Recognition of XapR by an antibody Fv

The target is XapR, a helix-turn-helix transcriptional regulator from Companilactobacillus bobalius, and the sequence used may represent just one domain. The binder is an antibody Fv with a heavy chain (HC) and a light chain (LC).

Target sequence: MELRVLRYFQAVASELNFSRAAEKLHVSQPTISRQLKDLEDEVGVTLIKRGGRSIELTSEGEYFSNQVNQILALTDKTLDNM

Starting design: VH: QVQLQESGPGLVKPSETLSLTCTVSGGFNVFFGQIYGWIRQPPGKGLEWIGSIDTSGITNYNPSLKSRVTISVDTSKNQFSLKMNSMTAADTAVYYCARINILVPGKKSDRRDHYPAYWGQGTLVTVSS VL: QSALTQPPSVSGAPGQRVAISCTGSSANIGAGYAVHWYQQLPRTAPKLLIYGNDERRSGVPDRFSGSQSGTSASLVITGLQPEDEADYFCQSNDFILKAIVFGTGTKVTVL

Predicted starting complex, target first:
Amino acid sequence: MELRVLRYFQAVASELNFSRAAEKLHVSQPTISRQLKDLEDEVGVTLIKRGGRSIELTSEGEYFSNQVNQILALTDKTLDNM
Amino acid sequence: QVQLQESGPGLVKPSETLSLTCTVSGGFNVFFGQIYGWIRQPPGKGLEWIGSIDTSGITNYNPSLKSRVTISVDTSKNQFSLKMNSMTAADTAVYYCARINILVPGKKSDRRDHYPAYWGQGTLVTVSS
Amino acid sequence: QSALTQPPSVSGAPGQRVAISCTGSSANIGAGYAVHWYQQLPRTAPKLLIYGNDERRSGVPDRFSGSQSGTSASLVITGLQPEDEADYFCQSNDFILKAIVFGTGTKVTVL
Repeated sequence: MELRVLRYFQAVASELNFSRAAEKLHVSQPTISRQLKDLEDEVGVTLIKRGGRSIELTSEGEYFSNQVNQILALTDKTLDNM
Repeated sequence: QVQLQESGPGLVKPSETLSLTCTVSGGFNVFFGQIYGWIRQPPGKGLEWIGSIDTSGITNYNPSLKSRVTISVDTSKNQFSLKMNSMTAADTAVYYCARINILVPGKKSDRRDHYPAYWGQGTLVTVSS
Repeated sequence: QSALTQPPSVSGAPGQRVAISCTGSSANIGAGYAVHWYQQLPRTAPKLLIYGNDERRSGVPDRFSGSQSGTSASLVITGLQPEDEADYFCQSNDFILKAIVFGTGTKVTVL
């Protein structure tokens, strides 16, 4: 689990759209989609519902998003205080 | 990356207790309770789920085996174990440990699908006199 | 008692299409539990190919596909390759048996 993939998840959780998240992060949509499937496999639970016209988070995905936000905020704060 | 390795004796006498350990390398995920399980396969036959345990120690057993199965976890050693009492020749099989993933459906559902996503290499256990 | 039934064997020539059925019941697939598929090469552990009916695991070629309808599911292999010769198992959850349940297994032979 890399911080880069957590940034991908945070962007998708915010945009609720793979294409917009991919544009924001300057990566391809297939790359971000595959990386997040790999993240779900690593974590061991579904985080993102893809079976429809729009995406949304599972309840586990909502929980994970809150944890990711805290991890990334701590990372950013640490770098800012240096 | 999660890697699993079974260890224990390959030969068990009839009526005795099988004891196997699975060592989980790559660490536990601290965000969610991870689920680990045991699955067996008699030679040339299909797969049978024996039971599962989460990292808090909550177990779920195949009801057909429950009376003689105990699964435990030691998170400090990154290990979980299987004990199966009263072994018979019918219990001869390859025994696998696995990490069980949880699929949450796209619709709002009460169901959680469990599926073994990471498997050990397996260890053959022969029950013979 | 297998809750999920598969044909014992299927075969095809290289390049052909084969399909493996997995027939369940209202207690498992028909209750909305997904089907997962495993490939087992000789003397090796099962390897997850497809989860959640139709999601390919990372690294699985796109010639493998899964689908589900009613109480049944199917694994399709297109462009059959010699290395696809293996045993294949479907897997689901069953609320009556209170268990993870596996299919009976299908041997795929490449002619």

Numbering runs sequentially along each chain and follows no antibody scheme. Binder residues carry an HC or LC label, and unlabelled residues belong to the target. All structures and effects described here are computed, and no binding has been measured.

The site combines a hydrophobic patch around Tyr63, Phe64 and Ile71, a loop running through Gly44 and Thr46, and a charged helical stretch bearing Lys37, Asp41 and Glu42. In the starting design, CDR-H1 covers the patch, CDR-H3 pairs its backbone with the loop, and CDR-L2 forms salt bridges to the helix. Each candidate is built on and compared with the current lead, initially the starting design, and its changes are kept only if it takes over that role.

The first candidate combines HC N29R/R112K with LC R57K. HC Asn29 grazes Glu42 and Val43, while HC Arg112 and LC Arg57 form salt bridges with Glu60 and Asp41, respectively. The combination is predicted to be harmful, and no reliable binding arrangement emerges. Lysine keeps the charge but may lack the reach and hydrogen-bonding geometry of arginine, although any of the three changes could be responsible.

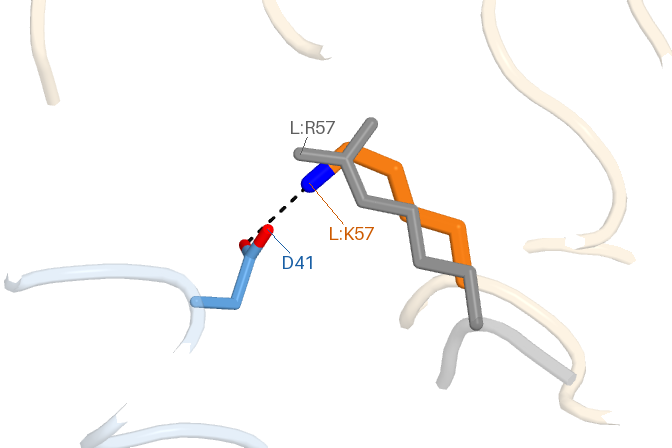
LC R57K is shown with Asp41, with the old side chain gray, the new one orange and the target blue, as in all close-ups. Throughout, dashed lines are the polar contacts of just the one model drawn; the text goes by what most predictions agree on, which may be fewer bonds.

HC P105A/R112N alters a CDR-H3 proline that brushes Lys49 and the arginine paired with Glu60. The predicted effect is very harmful, leaving the position of the Fv uncertain. Asparagine cannot make a salt bridge, and alanine may loosen a loop that proline restrains.

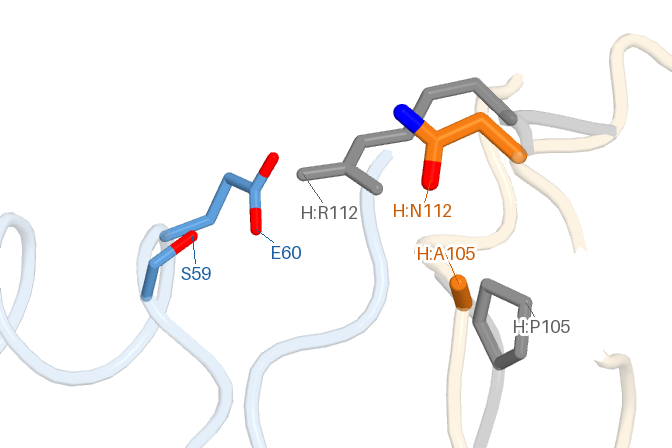
HC P105A/R112N is overlaid on the earlier pose, with Ser59 and Glu60.

Next, HC F31M/L103Y is joined by LC R56H. HC Phe31 rests against Met1, Phe64, Gln67 and Ile71, HC Leu103 skims Thr46, and LC Arg56 has no lasting contact. These changes are predicted to be harmless but offer no gain, so they are dropped. HC Met31 finds no stable partner, and HC Phe32 loses Val43, Val45 and Glu60. New hydrogen bonds, from the LC His56 backbone to Lys37 and from HC Arg112 to Ser59, may offset the lost packing.

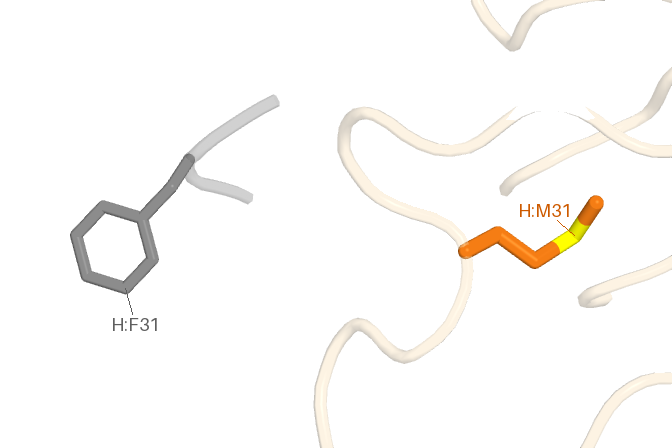
HC F31M is shown with no target residue close enough to draw.

HC V104I changes a CDR-H3 residue that lies against Thr58 and hydrogen-bonds to Thr46 through its backbone. It is predicted to be helpful, and the candidate becomes the current lead. Isoleucine keeps both interactions and adds packing against Thr46. Elsewhere, HC Phe31 gains contact with Tyr63, and LC Glu55 settles against Lys37. The extra carbon probably fills space beside the target loop while preserving a beta-branched shape suited to an extended backbone.

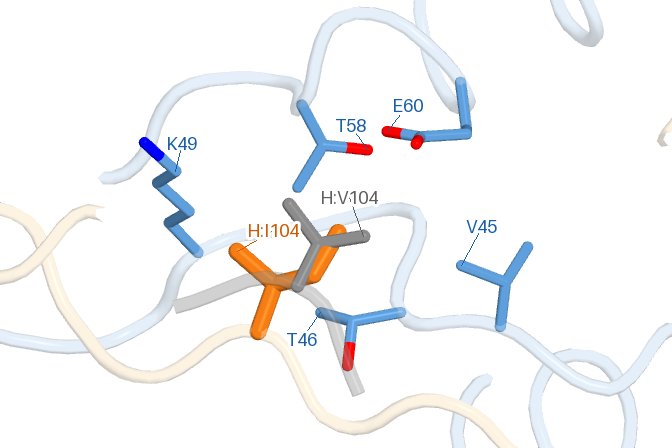
HC V104I appears among Val45, Thr46, Lys49, Thr58 and Glu60.

In HC F28S/K108D, the replaced CDR-H1 phenylalanine leans on Met1, whereas the CDR-H3 lysine has no regular partner. The pair is predicted to be strongly harmful. HC Ser28 scarcely reaches Met1, HC Asp108 makes no lasting contact, and HC Tyr118 loses a hydrogen bond to Asp41. Removing the ring may unsettle CDR-H1, but this candidate cannot separate the two changes.

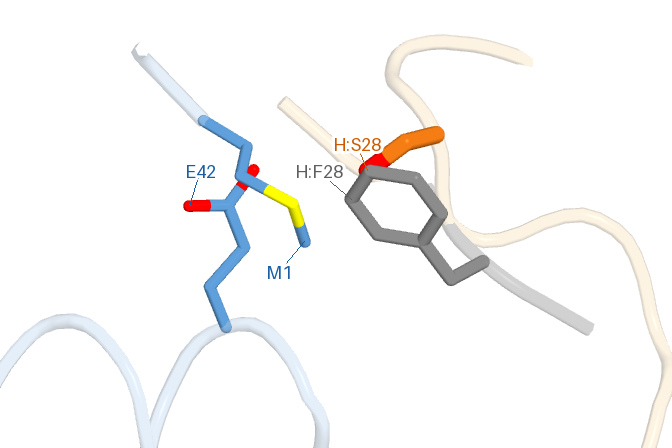
HC F28S is drawn with Met1 and Glu42.

HC F28I/F31V/F32H replaces all three CDR-H1 phenylalanines. In the model of the current lead, HC Phe28 contacts Met1, HC Phe31 sits against Tyr63 and Phe64, and HC Phe32 just reaches Tyr63. The prediction is that this set is harmful. HC Ile28 contacts Met1, Glu42 and Val43, but neither HC Val31 nor HC His32 holds on to the target, and LC Glu55 loses its packing with Lys37. A short valine and a polar histidine plausibly cover the hydrophobic patch less well.

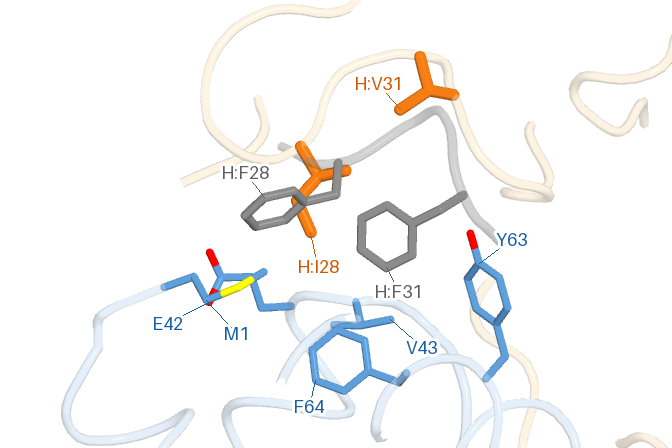
HC F28I/F31V is shown with Met1, Glu42, Val43, Tyr63 and Phe64.

Another candidate carries HC L103I/I104K and LC Y51E. HC Ile104 nestles against Thr46 and Thr58, while HC Leu103 and the framework residue LC Tyr51 lightly touch Thr46 and Lys37, respectively. The changes are predicted to be very harmful, and the complex cannot be placed with confidence. Putting a charge in the snug space occupied by isoleucine is a likely cost, though it is not tested alone.

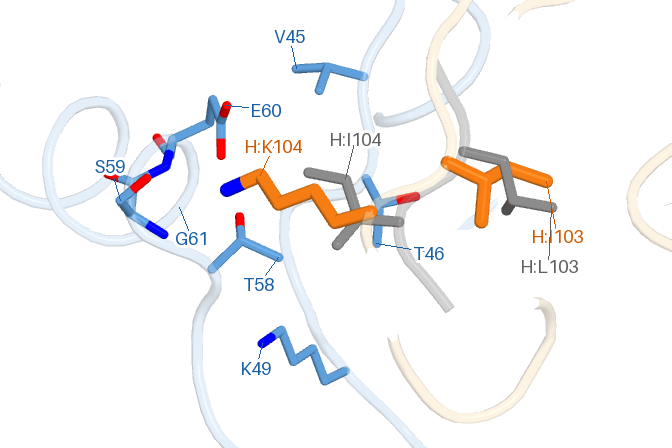
HC L103I/I104K is overlaid on the earlier pose, near Val45, Thr46, Thr58 and Glu60.

HC G106S/R111P changes a CDR-H3 glycine that brushes Lys49 and Gly51, and an arginine with no persistent contact. Predicted to be helpful, both changes enter the current lead. HC Ser106 hydrogen-bonds to the backbone of Arg50 and Gly51, and HC Ile104 adds packing against Val45. HC Pro111 has no steady partner but may stiffen the loop, so the gain could come from either change or both.

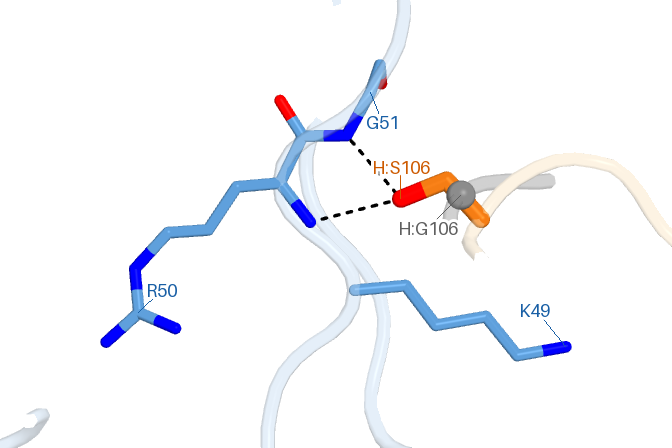
HC G106S appears beside Lys49, Arg50 and Gly51.

HC L103Y with LC L97N replaces one leucine at the edge of Thr46 and another, in CDR-L3, that does not engage the target. The result is predicted to be harmless, without benefit, and the current lead stands. The new residues are as little involved as the old, which probably explains the tolerance.

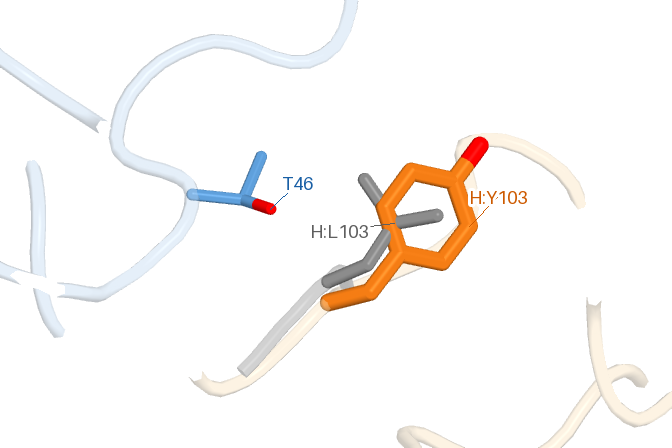
HC L103Y is drawn with Thr46.

HC F28S/L103Y with LC L97N repeats those changes and also replaces HC Phe28, which has no sustained target contact in the current lead. This version is predicted to be highly harmful. Contacts at the changed positions stay much the same, but HC Phe31 loses Phe64 and Gln67, and HC Phe32 loses Val43. Comparison with the preceding candidate points to HC F28S and suggests that the ring helps position its aromatic neighbours.

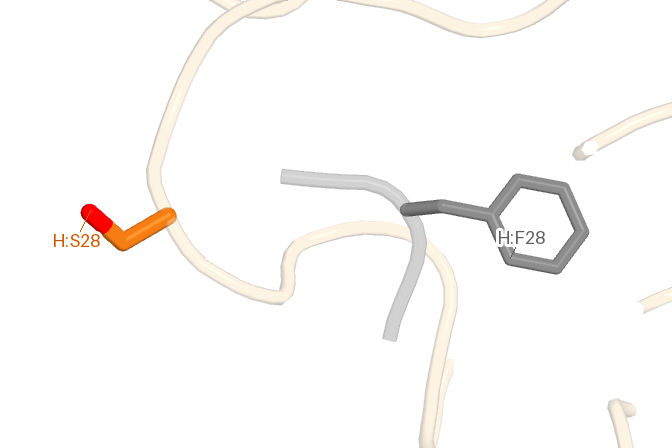
HC F28S is shown with no target residue within drawing distance.

HC F31Y with LC S58Y introduces two tyrosines. HC Phe31 lies against Phe64, Gln67 and Ile71, and LC Ser58 grazes Asp38. Together they are predicted to be harmful. LC Tyr58 packs against Asp38, but HC Tyr31 makes only glancing contact with Met1 and Tyr63. The added hydroxyl may be poorly accommodated in the largely nonpolar patch.

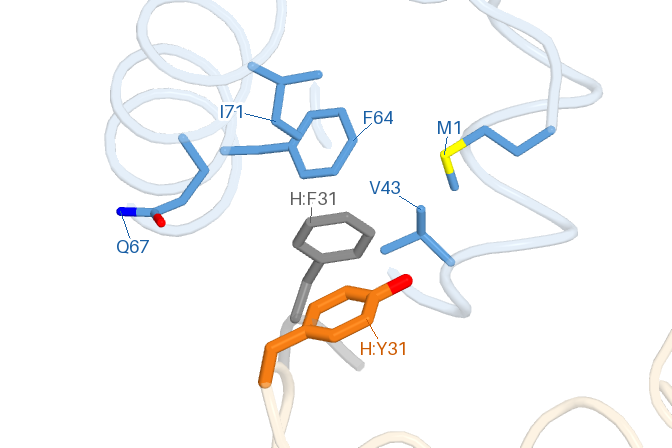
HC F31Y appears with Met1, Val43, Phe64, Gln67 and Ile71.

HC I104F is then paired with LC E55F. HC Ile104 fits among Val45, Thr46, Thr58 and Glu60, and LC Glu55 forms a salt bridge with Lys37. A very harmful effect is predicted, with no dependable model of the complex. Phenylalanine may be too bulky for the first site and cannot supply the charge at the second.

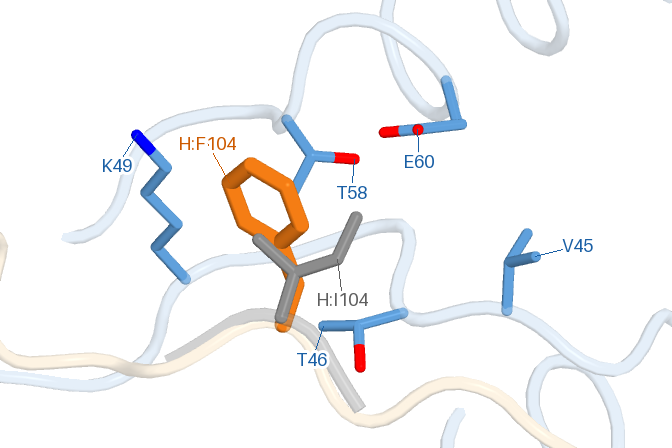
HC I104F is shown among Val45, Thr46, Lys49, Thr58 and Glu60.

HC F28S is now made alone, removing a ring that has no steady hold on the target. It is predicted to be severely harmful, and the Fv finds no well-defined placement. Direct contacts do not explain this result. A role in supporting the shape of CDR-H1 would fit all three candidates carrying this serine.

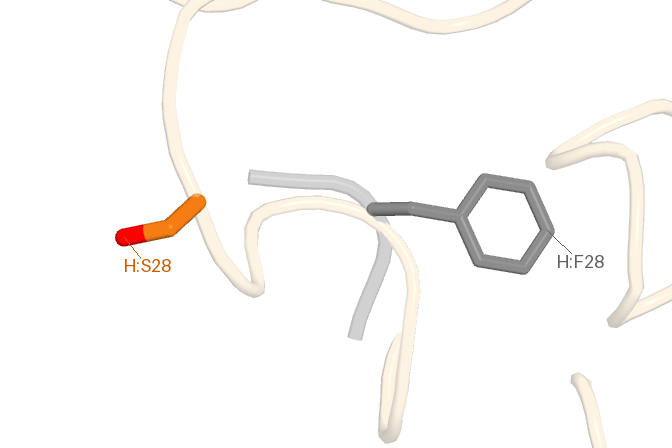
HC F28S is overlaid on the earlier pose, with no target residue near enough to draw.

LC R57Y replaces the CDR-L2 arginine that pairs with Asp41. This single change is predicted to be very harmful, and the resulting contacts are too uncertain to read. A neutral ring cannot reproduce the salt bridge, which suggests that this charge pair helps anchor the light chain.

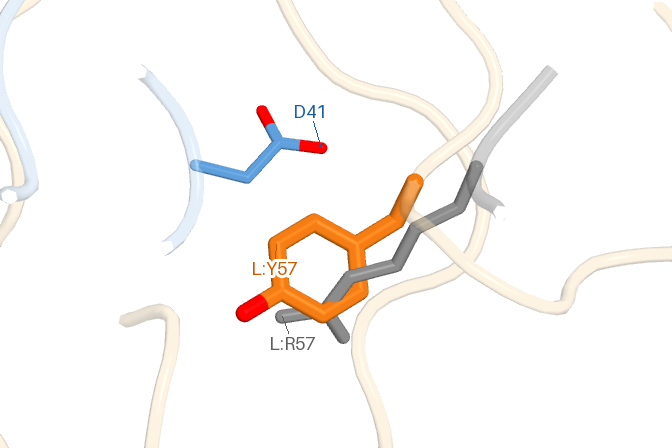
LC R57Y is drawn with Asp41.

LC N28D alters a CDR-L1 residue with no consistent target contact. The change is predicted to be harmless, brings no advantage and is not kept. The aspartate is equally unengaged, so its charge presumably matters little here.

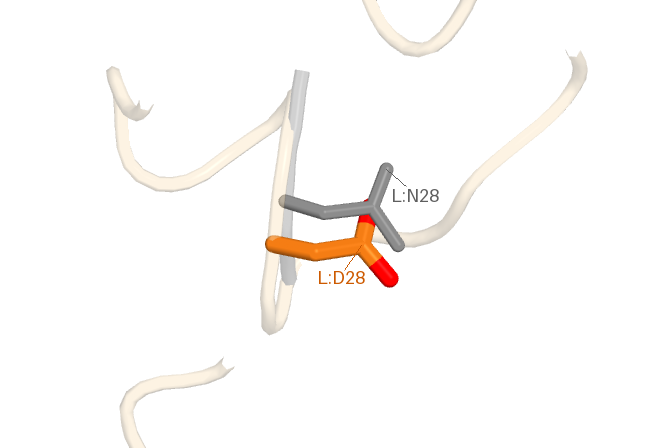
LC N28D is shown with no target residue in drawing range.

HC R99K/S106D changes two CDR-H3 residues that hydrogen-bond to the target backbone, HC Arg99 at Asp41 and Glu42 and HC Ser106 at Arg50 and Gly51. The candidate comes out as harmful in the prediction. HC Asp106 keeps the serine's bonds and packs against Gly51, but HC Lys99 only brushes Val43 and Gly44, and HC Tyr118 loses its bond to the Asp41 backbone. The lysine is the likelier cause, since arginine's broad guanidinium group is better able to span neighbouring carbonyls.

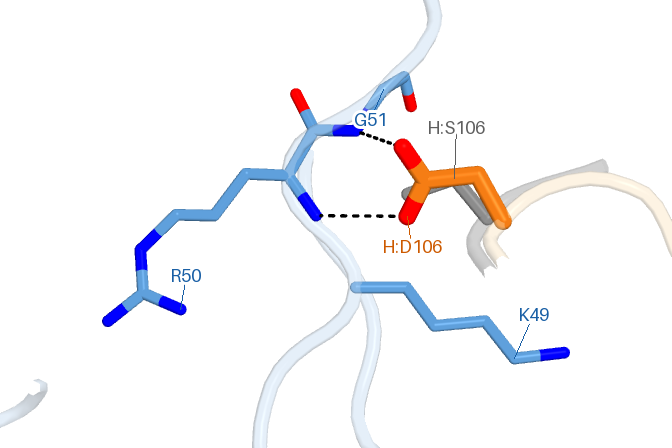
HC S106D appears with Lys49, Arg50 and Gly51.

HC R99L/S106D replaces the same two backbone-binding residues. It is predicted to be strongly harmful and yields no trustworthy pose. Only leucine in place of lysine distinguishes it from the preceding candidate, suggesting that losing the charge and all side-chain hydrogen bonding at HC position 99 deepens the damage.

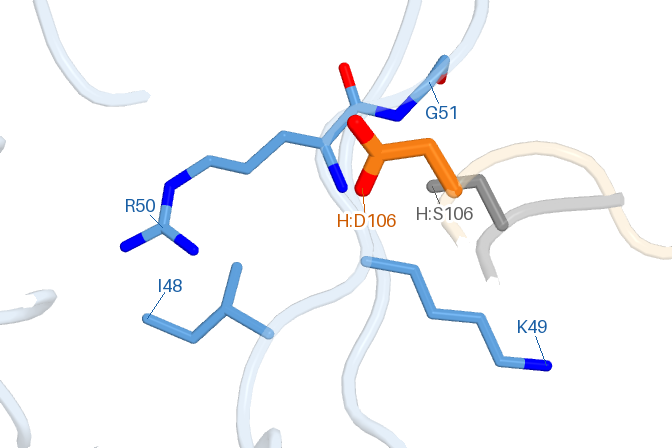
HC S106D is overlaid on the earlier pose, with Ile48, Lys49, Arg50 and Gly51.

HC G33P/L103Y/K108D spans CDR-H1 and CDR-H3. HC Gly33 and HC Lys108 lack lasting contacts, and HC Leu103 skims Thr46. The set is predicted to be helpful and becomes the current lead. HC Asp108 forms a salt bridge with Lys49, and LC Ser58 gains a hydrogen bond to Asp38. HC Tyr103 still only skims Thr46, while HC Pro33 has no steady contact but may restrain CDR-H1. The new charge pair is a plausible contributor, although none of the changes is isolated and the same aspartate makes no bridge in the earlier HC F28S/K108D candidate.

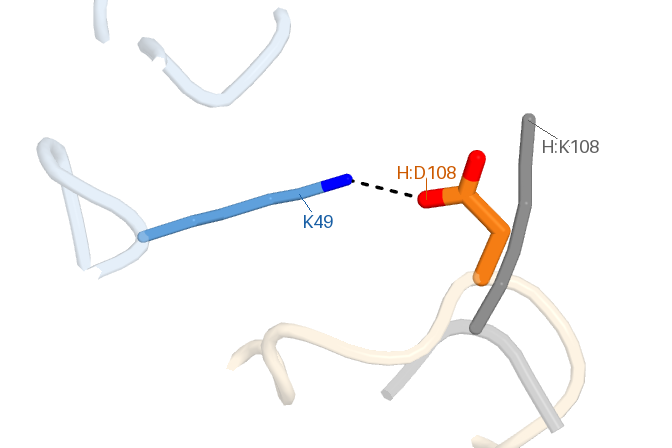
HC K108D is drawn with Lys49.

The best design overall carries HC G33P/L103Y/V104I/G106S/K108D/R111P and an unchanged light chain. It is predicted to be far better than the starting design, and its interface is modelled with confidence.

Final design: VH: QVQLQESGPGLVKPSETLSLTCTVSGGFNVFFPQIYGWIRQPPGKGLEWIGSIDTSGITNYNPSLKSRVTISVDTSKNQFSLKMNSMTAADTAVYYCARINIYIPSKDSDPRDHYPAYWGQGTLVTVSS VL: QSALTQPPSVSGAPGQRVAISCTGSSANIGAGYAVHWYQQLPRTAPKLLIYGNDERRSGVPDRFSGSQSGTSASLVITGLQPEDEADYFCQSNDFILKAIVFGTGTKVTVL

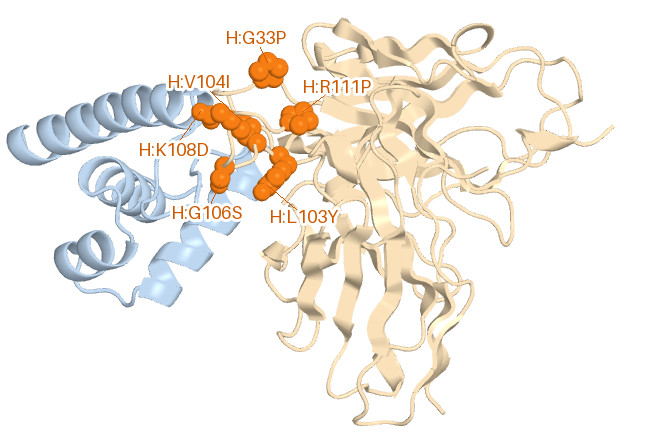
The whole final complex shows the target in pale blue and the binder in pale orange, with side chains that differ from the start as orange spheres.

Against this target, the predictions favor phenylalanines at HC positions 31 and 32 over the hydrophobic patch, with HC Phe28 as an apparent support. Along the target loop, they favor backbone hydrogen bonds from HC Ile102 and HC Ile104, with isoleucine preferred to valine at the latter position. A small hydrogen-bonding residue at HC 106, an aspartate at HC 108 facing Lys49, and prolines at HC 33 and 111 all belong to helpful combinations, though their separate contributions are unknown.

The charged parts of the site are best matched in these models by arginines at HC 99, HC 112 and LC 57, facing the Asp41 and Glu42 backbone, Glu60 and the Asp41 side chain, respectively. HC Asn101 and HC Tyr118 add hydrogen bonds to Asp41, and LC Glu55 pairs with Lys37. HC 103, LC 28 and LC 97 show some tolerance for change. The clearest things to avoid are serine at HC 28, tyrosine at LC 57 and leucine at HC 99. With less certainty, the predictions also disfavor lysine in place of the contact arginines, more polar rings on the hydrophobic patch, and charged or oversized side chains at HC 104.